# Shaping a minibinder against a Sphingomonadaceae acid phosphatase

The target is an acid phosphatase from the Sphingomonadaceae, a type of enzyme that removes phosphate groups from other molecules.

Target sequence: MIRAPLAAAALMLAAPAVQDQGPYLTPAQYPDGMAILPPPPAPDSPAAALDLQVFRDTRRLEGSPRWKIATEDVTNDPLRRNACALGLALDAGRAPALARLLDRAGTGPVVGRVKAAYQVPRPYLRVEGPICEPKTAHLAGNGDYPSGHTANGWLEALILAEVAPDRATALLARGRAFGESRAICGSHSKSAVEAGYLAGAAIFAVLHRAPAFQHDLAAARSEVDRLRSTAPRPDPAQCKAEDEVLKVRPW

Starting minibinder, 67 residues: MKFSIEELEIMQKFVEAQAYFNDFANSIAEQMESEEEKKEYMEKMDRLLKIAKKVKAILKEAKAKAK

Predicted starting complex, target first:
């Protein structure tokens, strides 16, 4: 009977590669953020003055709907954050391939190197004012430039735009607004947010060299395509309200 | 036996990625089940920042001596 040999072969083929759950890029494959990103603004420059003005001006948003979104944007939850832009209410349970793709695509080796080199104080350490997250010792010591939230969220938006190209404009707009949430929150300067976009884009370009990224990207696209007919959709009225609130810009 | 400059550069890349990546540390800590776990996580993050600064300083000194 031929079925038993085929089942045995299938079991042998089904047992590979647990260690491929790490990052897509090796340390040597990450681009050098010190070469890509400009230095942070000199303290007495016009750019540094604008960064502080943006921090001061955005304190007026405390308690507003836009501040509420900035507070929610502290959390690392790209599927919830992008539900309106994508048009689908997904989570890791419904979309494990998409969740894996986003989780394995990291910015840390680029962002961490640049933060360590410059150690720029966050805006709230220079000018008194509320921020939208706890003022922990880690937050104070981690550094302003570049914004890690922004780099990570922009990378996620770029990946999502490739997974669901029919939603690319909405996804990219939400990714930009996610970075702007960091300035509104007061955790990062305008210059740190803008450098975060550059870092995220540089990593996105380099990720395409990794065969595992290409494989997971294809799997995530197929997964999302199947889910368009079965997954819940976010409330259209809530998404319209979110779009109006996100028109508030910090600069 | 001391680490070479090349080995220190590799160590610097790894430790900086772990120590400085985590803009999300506050939100990760909030998801923990107990105040004890939260405290341990935040202490670990602070320790990683200190290690990163030490590795950077050691590497800078090693490069200066090699000139």
């Amino acid at each position: 009977m031929i079925r038993a040999p085929l089942a045995a072969a299938a079991l042998m083929l089904a047992a590979p590669a647990v260690q491929d759950q790490g990052p897509y890029l090796t340390p040597a494959q990450y681009p050098d953020g010190m070469a890509i990103l400009p230095p942070p603004p000199a303290p007495d420059s016009p750019a540094a003055a604008l960064d502080l003005q943006v921090f001061r001006d955005t304190r007026r948003l405390e308690g507003s709907p836009r501040w509420k979104i900035a507070t929610e944007d502290v959390t690392n939850d790209p599927l919830r954050r992008n539900a309106c832009a994508l048009g689908l209410a997904l989570d890791a349970g419904r979309a494990p391939a998409l969740a894996r793709l986003l989780d394995r695509a990291g910015t840390g080796p680029v962002v961490g190197r640049v933060k360590a080199a410059y150690q720029v104080p966050r805006p709230y350490l220079r000018v008194e004012g509320p921020i939208c997250e706890p003022k922990t010792a880690h937050l104070a010591g981690n550094g302003d430039y570049p914004s890690g939230h922004t780099a990570n969220g922009w990378l996620e938006a770029l990946i999502l735009a490739e997974v669901a190209p029919d939603r690319a404009t909405a996804l990219l707009a939400r990714g930009r607004a996610f970075g702007e949430s960091r300035a509104i929150c007061g955790s990062h300067s305008k210059s740190a947010v803008e450098a975060g976009y550059l870092a995220g884009a540089a990593i996105f370009a380099v990720l395409h060299r990794a065969p595992a990224f290409q494989h997971d990207l294809a799997a995530a696209r197929s997964e999302v395509d199947r889910l368009r007919s079965t997954a819940p959709r976010p409330d259209p009225a809530q998404c319209k309200a979110e779009d109006e609130v996100l028109k508030v810009r910090p600069w | 036996m001391k680490f070479s400059i090349e080995e220190l550069e590799i160590m610097q890349k790894f430790v900086e990625a772990q120590a400085y990546f985590n803009d999300f540390a506050n939100s990760i800590a909030e998801q923990m089940e107990s105040e004890e776990e939260k405290k341990e996580y935040m202490e670990k993050m602070d320790r990683l920042l200190k290690i990163a600064k030490k590795v950077k300083a050691i590497l800078k000194e090693a490069k200066a001596k090699a000139k």

The site is mostly helical. It spans target residues V74 to N76, the glycine- and alanine-rich stretch from T107 to Q119, the segment from E133 to N142, and G148, H149 and N152.

All structures and outcomes here are model predictions, not experimental results. Each step makes one substitution in the current lead, and the variant replaces that lead only if it comes out ahead.

## Positions across the three binder helices

The first step is A17Y, in binder helix 1. The starting design has no reliable placement on the target, so A17 has no known partners. The substitution is predicted to destabilize the complex. The variant's placement is just as uncertain, leaving no contacts to explain why.

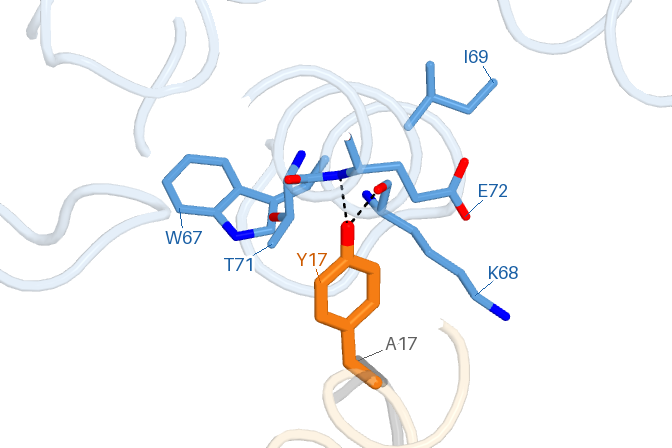
A17Y near target W67, K68, I69, T71 and E72, with the old binder overlaid on the new pose (old side chain gray, new one orange, target residues blue). Here and below, any dashes link polar atoms that lie close in one sampled model; a bond that most other predictions lack is treated as absent in the text.

A25Q puts a longer, polar side chain in helix 2, where the alanine also has no assignable contacts. It underperforms in silico, and the binding mode stays unresolved.

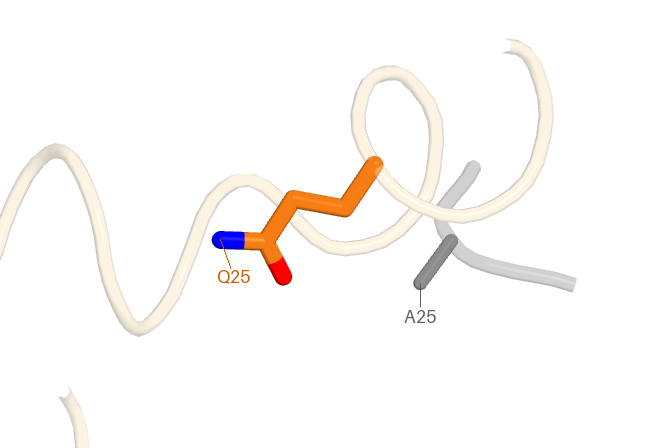
A25Q, with no target residue near enough to draw.

D46K reverses a charge in helix 3, again without known partners. The result is a predicted loss. With neither version docked convincingly, the cause is unknown.

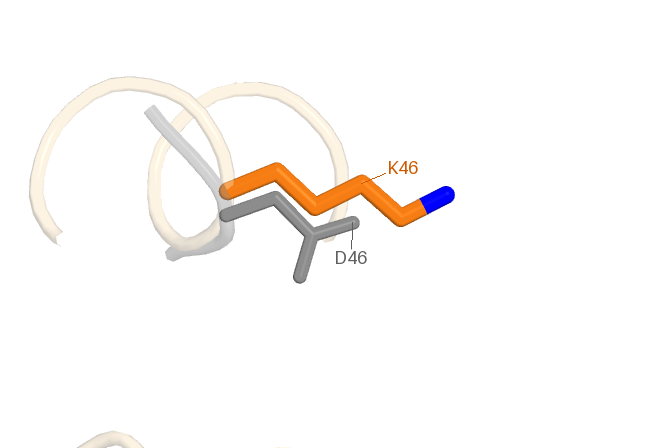
D46K, with no target residue in range.

I28T swaps a hydrophobic helix 2 residue, its contacts likewise undefined, for a smaller, polar one. The variant is predicted to bind far more tightly and becomes the current lead. The binder now has a defined pose, yet T28 only grazes target P5. That hardly explains the gain, so the effect may be indirect, perhaps through how the binder's helices settle.

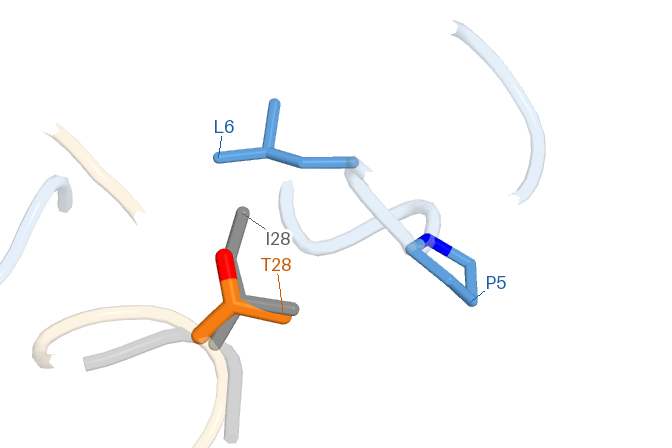
I28T beside target P5 and L6.

E30Q removes a charge from helix 2, where E30 makes no lasting contact with the target. It comes out far behind in the prediction, and the pose becomes uncertain. No lost contact accounts for this, though the charge could matter within the binder or at longer range.

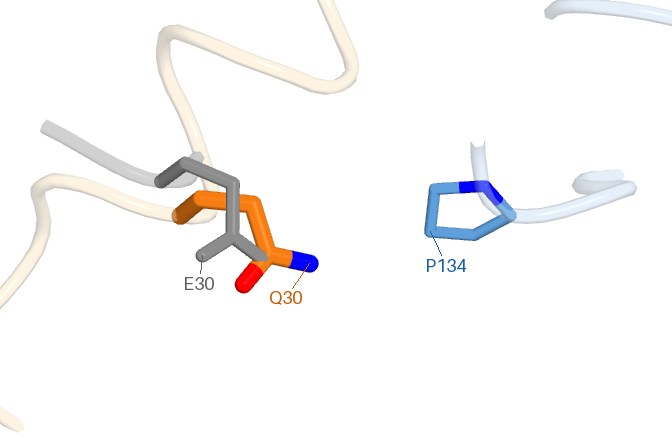
E30Q near target P134.

## Helix 1 and its target neighbors

E16D shortens a glutamate that rests against target G112 and R113 and forms a salt bridge with the arginine. This brings a large predicted loss. D16 touches both residues but forms no bridge, probably because it is one carbon too short. Elsewhere, binder M45 loses a backbone hydrogen bond to target H138, while binder M42 gains contact with that histidine.

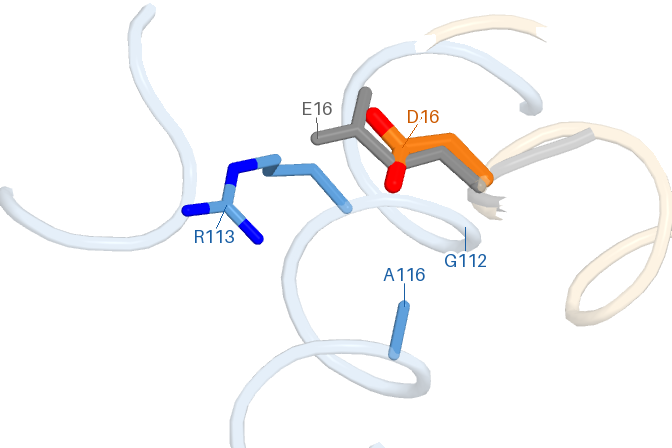
E16D with target G112, R113 and A116.

F14Y adds a hydroxyl to a ring that lies against target L13. The variant is predicted to bind much more weakly. The binder shifts, bringing its Y14 and K13 onto target P27. Binder E16 trades G112 and R113 for A116, Y20 picks up G112, and A19 leaves K115. The more polar ring may suit the leucine poorly, but so much moves that the cause is unclear.

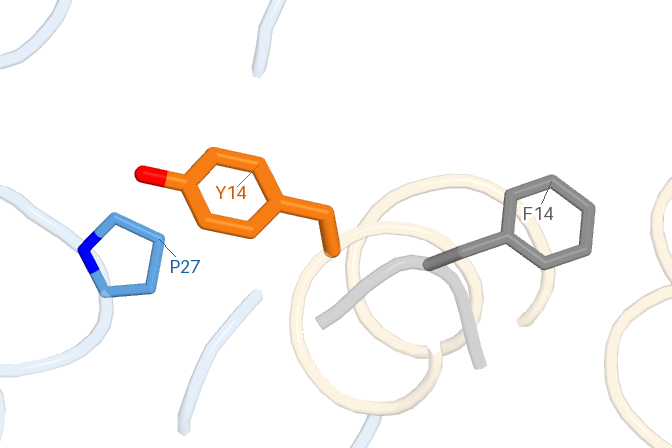
F14Y near target P27, with the old binder overlaid on the new pose.

## The surface around target E133 to N142, and its flanks

N26H replaces a helix 2 asparagine that hydrogen-bonds to target E133 and to the backbone of P134, while also leaning on that proline. It is predicted to destabilize the complex severely, and no dependable pose remains. A histidine ring probably cannot reproduce the compact amide's hydrogen-bond geometry.

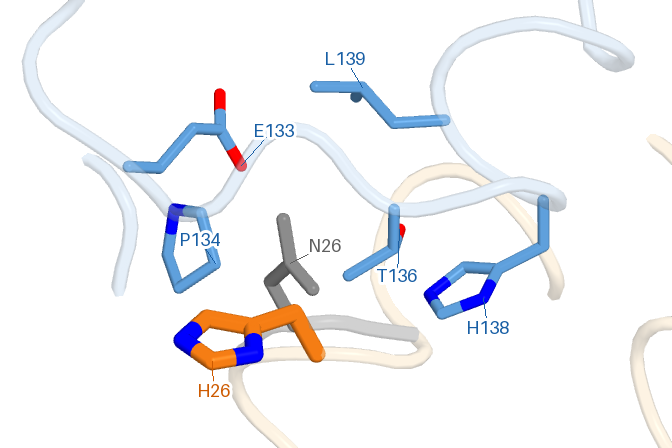
N26H among target E133, P134, T136, H138 and L139.

D46E lengthens a helix 3 residue whose backbone hydrogen-bonds to target H138. The variant underperforms badly in silico and cannot be placed with confidence. Glutamate keeps both the charge and the backbone groups, so the contacts offer no direct explanation.

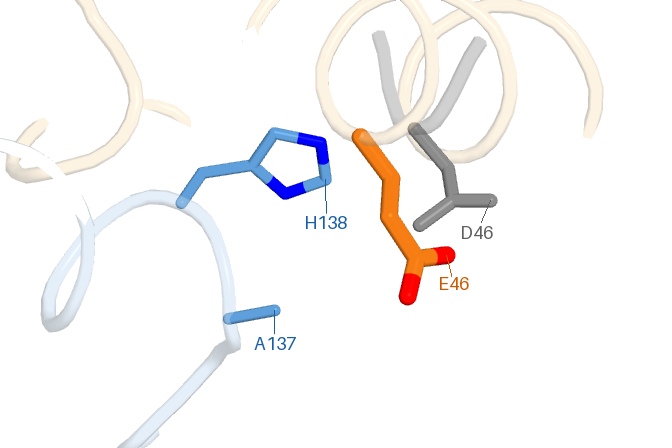
D46E by target A137 and H138, with the variant overlaid on the earlier pose.

Q31E puts a negative charge on a helix 2 residue that sits against target T75. The predicted loss is large. E31 touches target I2 instead, and binder A19, F21 and F24 lose their contacts with K115, A9 and G148, respectively. A neutral amide may be easier to accommodate beside T75 than a carboxylate, which is costly to strip of water.

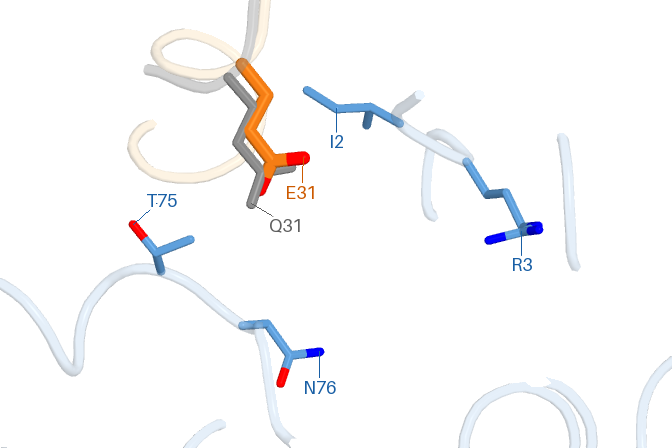
Q31E with target I2, R3, T75 and N76.

## Helix 1 and the adjoining loop

A19Q enlarges an alanine that nestles against target K115, A116 and N142 and hydrogen-bonds to N142 through its backbone. The prediction puts it far behind the current lead. Its pose is unresolved, plausibly because a space that fits a methyl group has no room for glutamine.

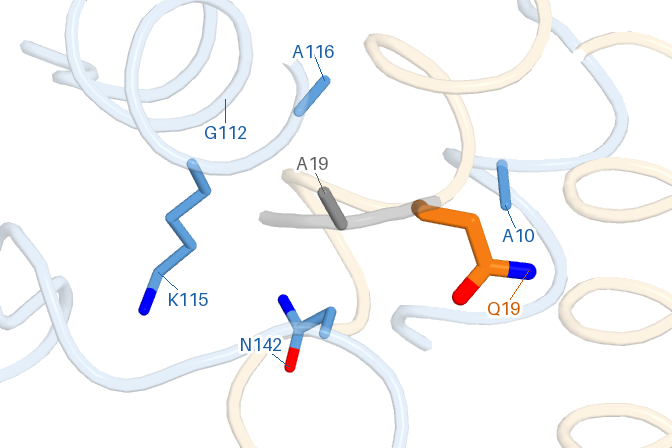
A19Q, overlaid on the earlier pose, with target A10, G112, K115, A116 and N142.

F21G removes a helix 1 ring that packs against L6, A9 and A10, near the target's N-terminus. It is predicted to stabilize the complex and becomes the current lead, carrying I28T with it. The pose shifts, leaving G21 in faint contact with target G108, G112 and N142. Binder A17 gains P109, A19 leaves K115 but adds a backbone hydrogen bond to H138, and E16 moves from G112 and R113 to A116. Glycine contributes little itself, so removing the ring probably lets the helix reseat.

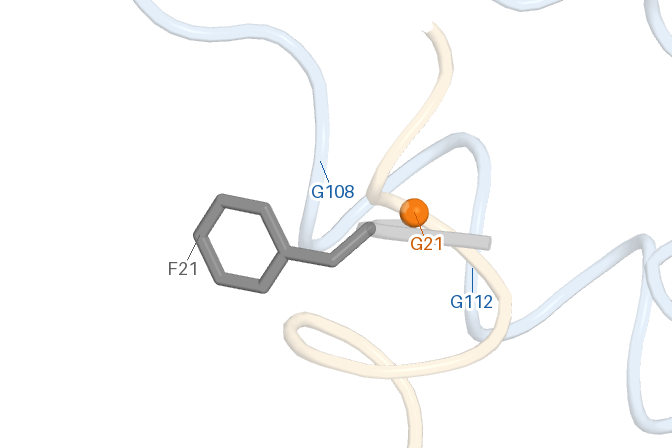
F21G near target G108 and G112, with the old binder overlaid on the new pose.

A17I puts a branched side chain where alanine now meets target P109. The variant is predicted to bind far more weakly, with no trustworthy placement. The fit against the proline likely leaves little spare room. Tyrosine's earlier loss is consistent with a preference for small residues, though that design had no defined pose.

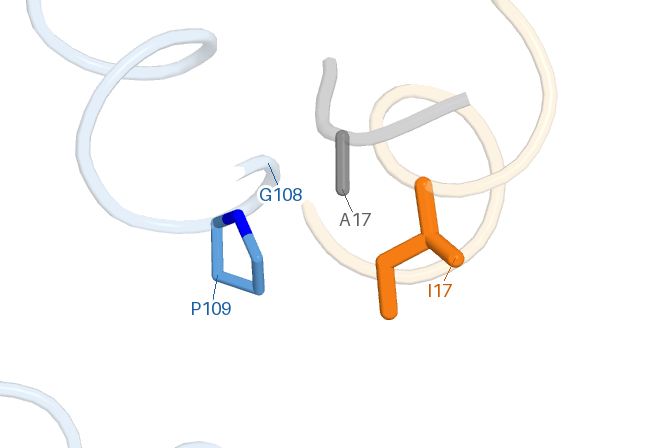
A17I by target G108 and P109, with the variant overlaid on the earlier pose.

F24Y adds a hydroxyl to a loop phenylalanine held among target T75, N76, H149 and N152. It comes out far behind in the prediction, and the docking becomes uncertain. Although these neighbors are polar, the ring probably fits too snugly to take an extra oxygen.

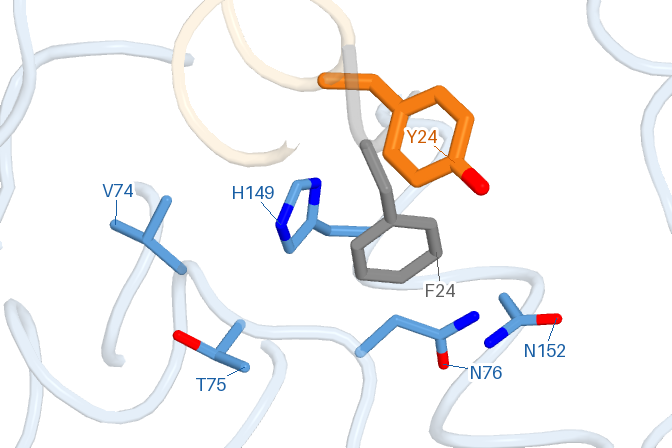
F24Y, overlaid on the earlier pose, among target V74, T75, N76, H149 and N152.

## The margins of the interface

F14N puts a small, polar residue in place of a ring that has no persistent target contact in the current lead. It produces a large predicted loss and no reliable pose. Since tyrosine also lost here, a purely hydrophobic ring may help hold the binder's own fold together.

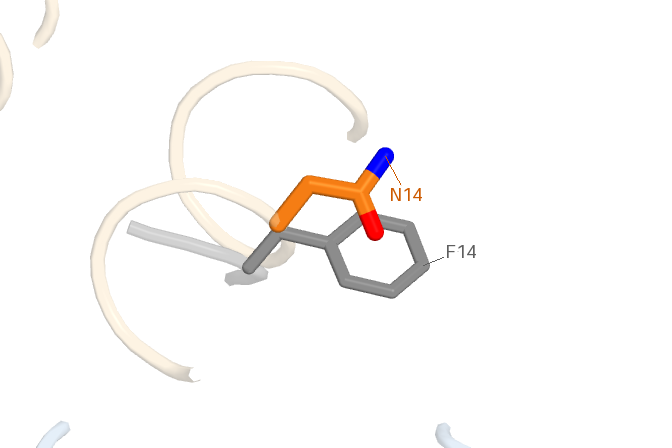
F14N, with no target residue close enough to show.

E30Q is applied to the current lead, in which E30 just brushes target P134. It underperforms by a wide margin in silico. The binder shifts, Q30 holds no stable contact, and binder L49 loses target N142. Both leads favor the charge, for reasons the contacts don't reveal.

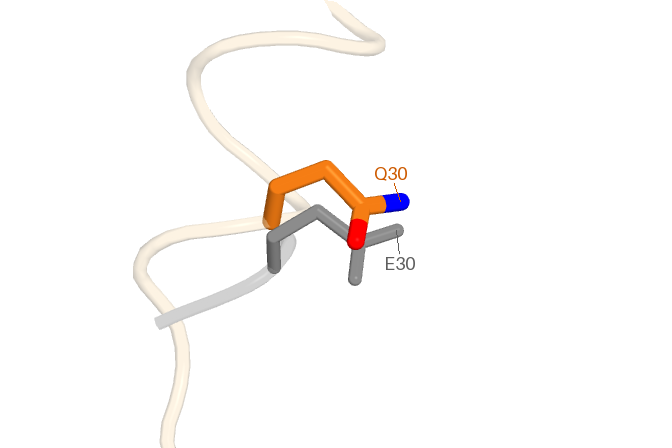
E30Q, with no target residue within drawing distance.

D46E is tested where D46 makes only slight contact with target A137. It is predicted to destabilize the complex greatly, and the pose is again ill-defined. So light a contact explains little, but both longer replacements, lysine and glutamate, have lost here.

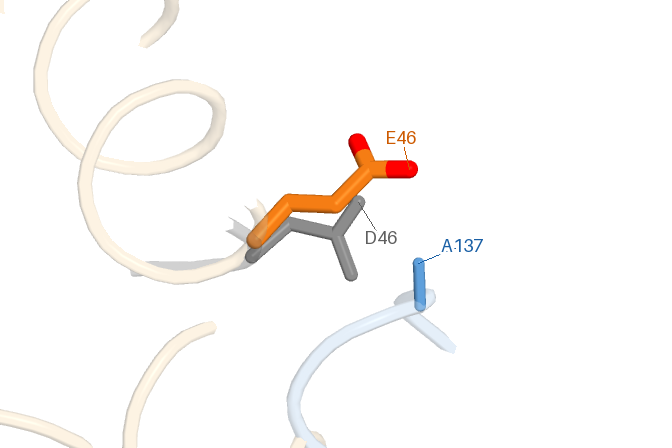
D46E by target A137, with the variant overlaid on the earlier pose.

## What this target wants

The best design carries I28T and F21G. It has a confidently modelled interface and is predicted to bind far more tightly than the start.

Final sequence: MKFSIEELEIMQKFVEAQAYGNDFANSTAEQMESEEEKKEYMEKMDRLLKIAKKVKAILKEAKAKAK

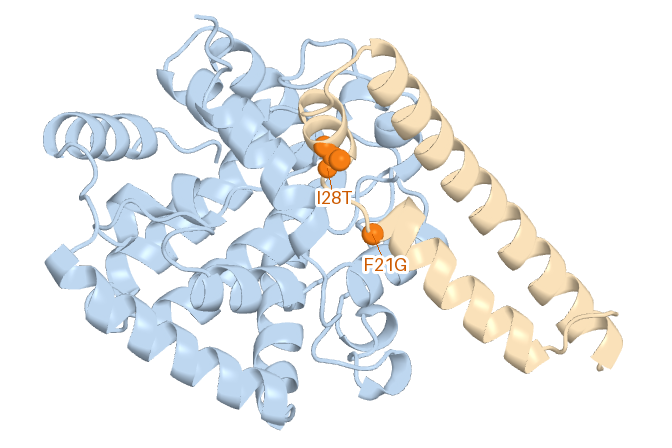
The whole final complex, with the target pale blue, the binder pale orange and side chains that differ from the start as orange spheres.

The predictions favor small residues where helix 1 meets the target: binder A17 against P109, A19 with its backbone bonded to H138 and N142, and glycine at 21. Between them, binder Y20 covers G112, K115, A116 and N142 and hydrogen-bonds to Q119, though no substitution tests it. Glutamate is preferred to aspartate at 16, but that comparison predates the shift that removed its salt bridge.

In the binder's loop, the predictions favor phenylalanine at 24, among T75, N76, H149 and N152, while D23 meets G148 and H149. Helix 2 does best with a compact amide at 26, bonded to E133, T136 and the P134 backbone. In helix 3, the untested M42, M45 and L49 lay hydrophobic side chains along target T136, H138, G141 and N142, and K56 bonds to the A116 backbone.

The modelled results argue against bulk at 17, 19 and 21, a hydroxyl on F24, a ring at 26 and a negative charge at 31. They also favor keeping F14, T28, E30 and D46, which touch the target lightly or not at all: even a conservative substitution at the margins can bring a large predicted loss.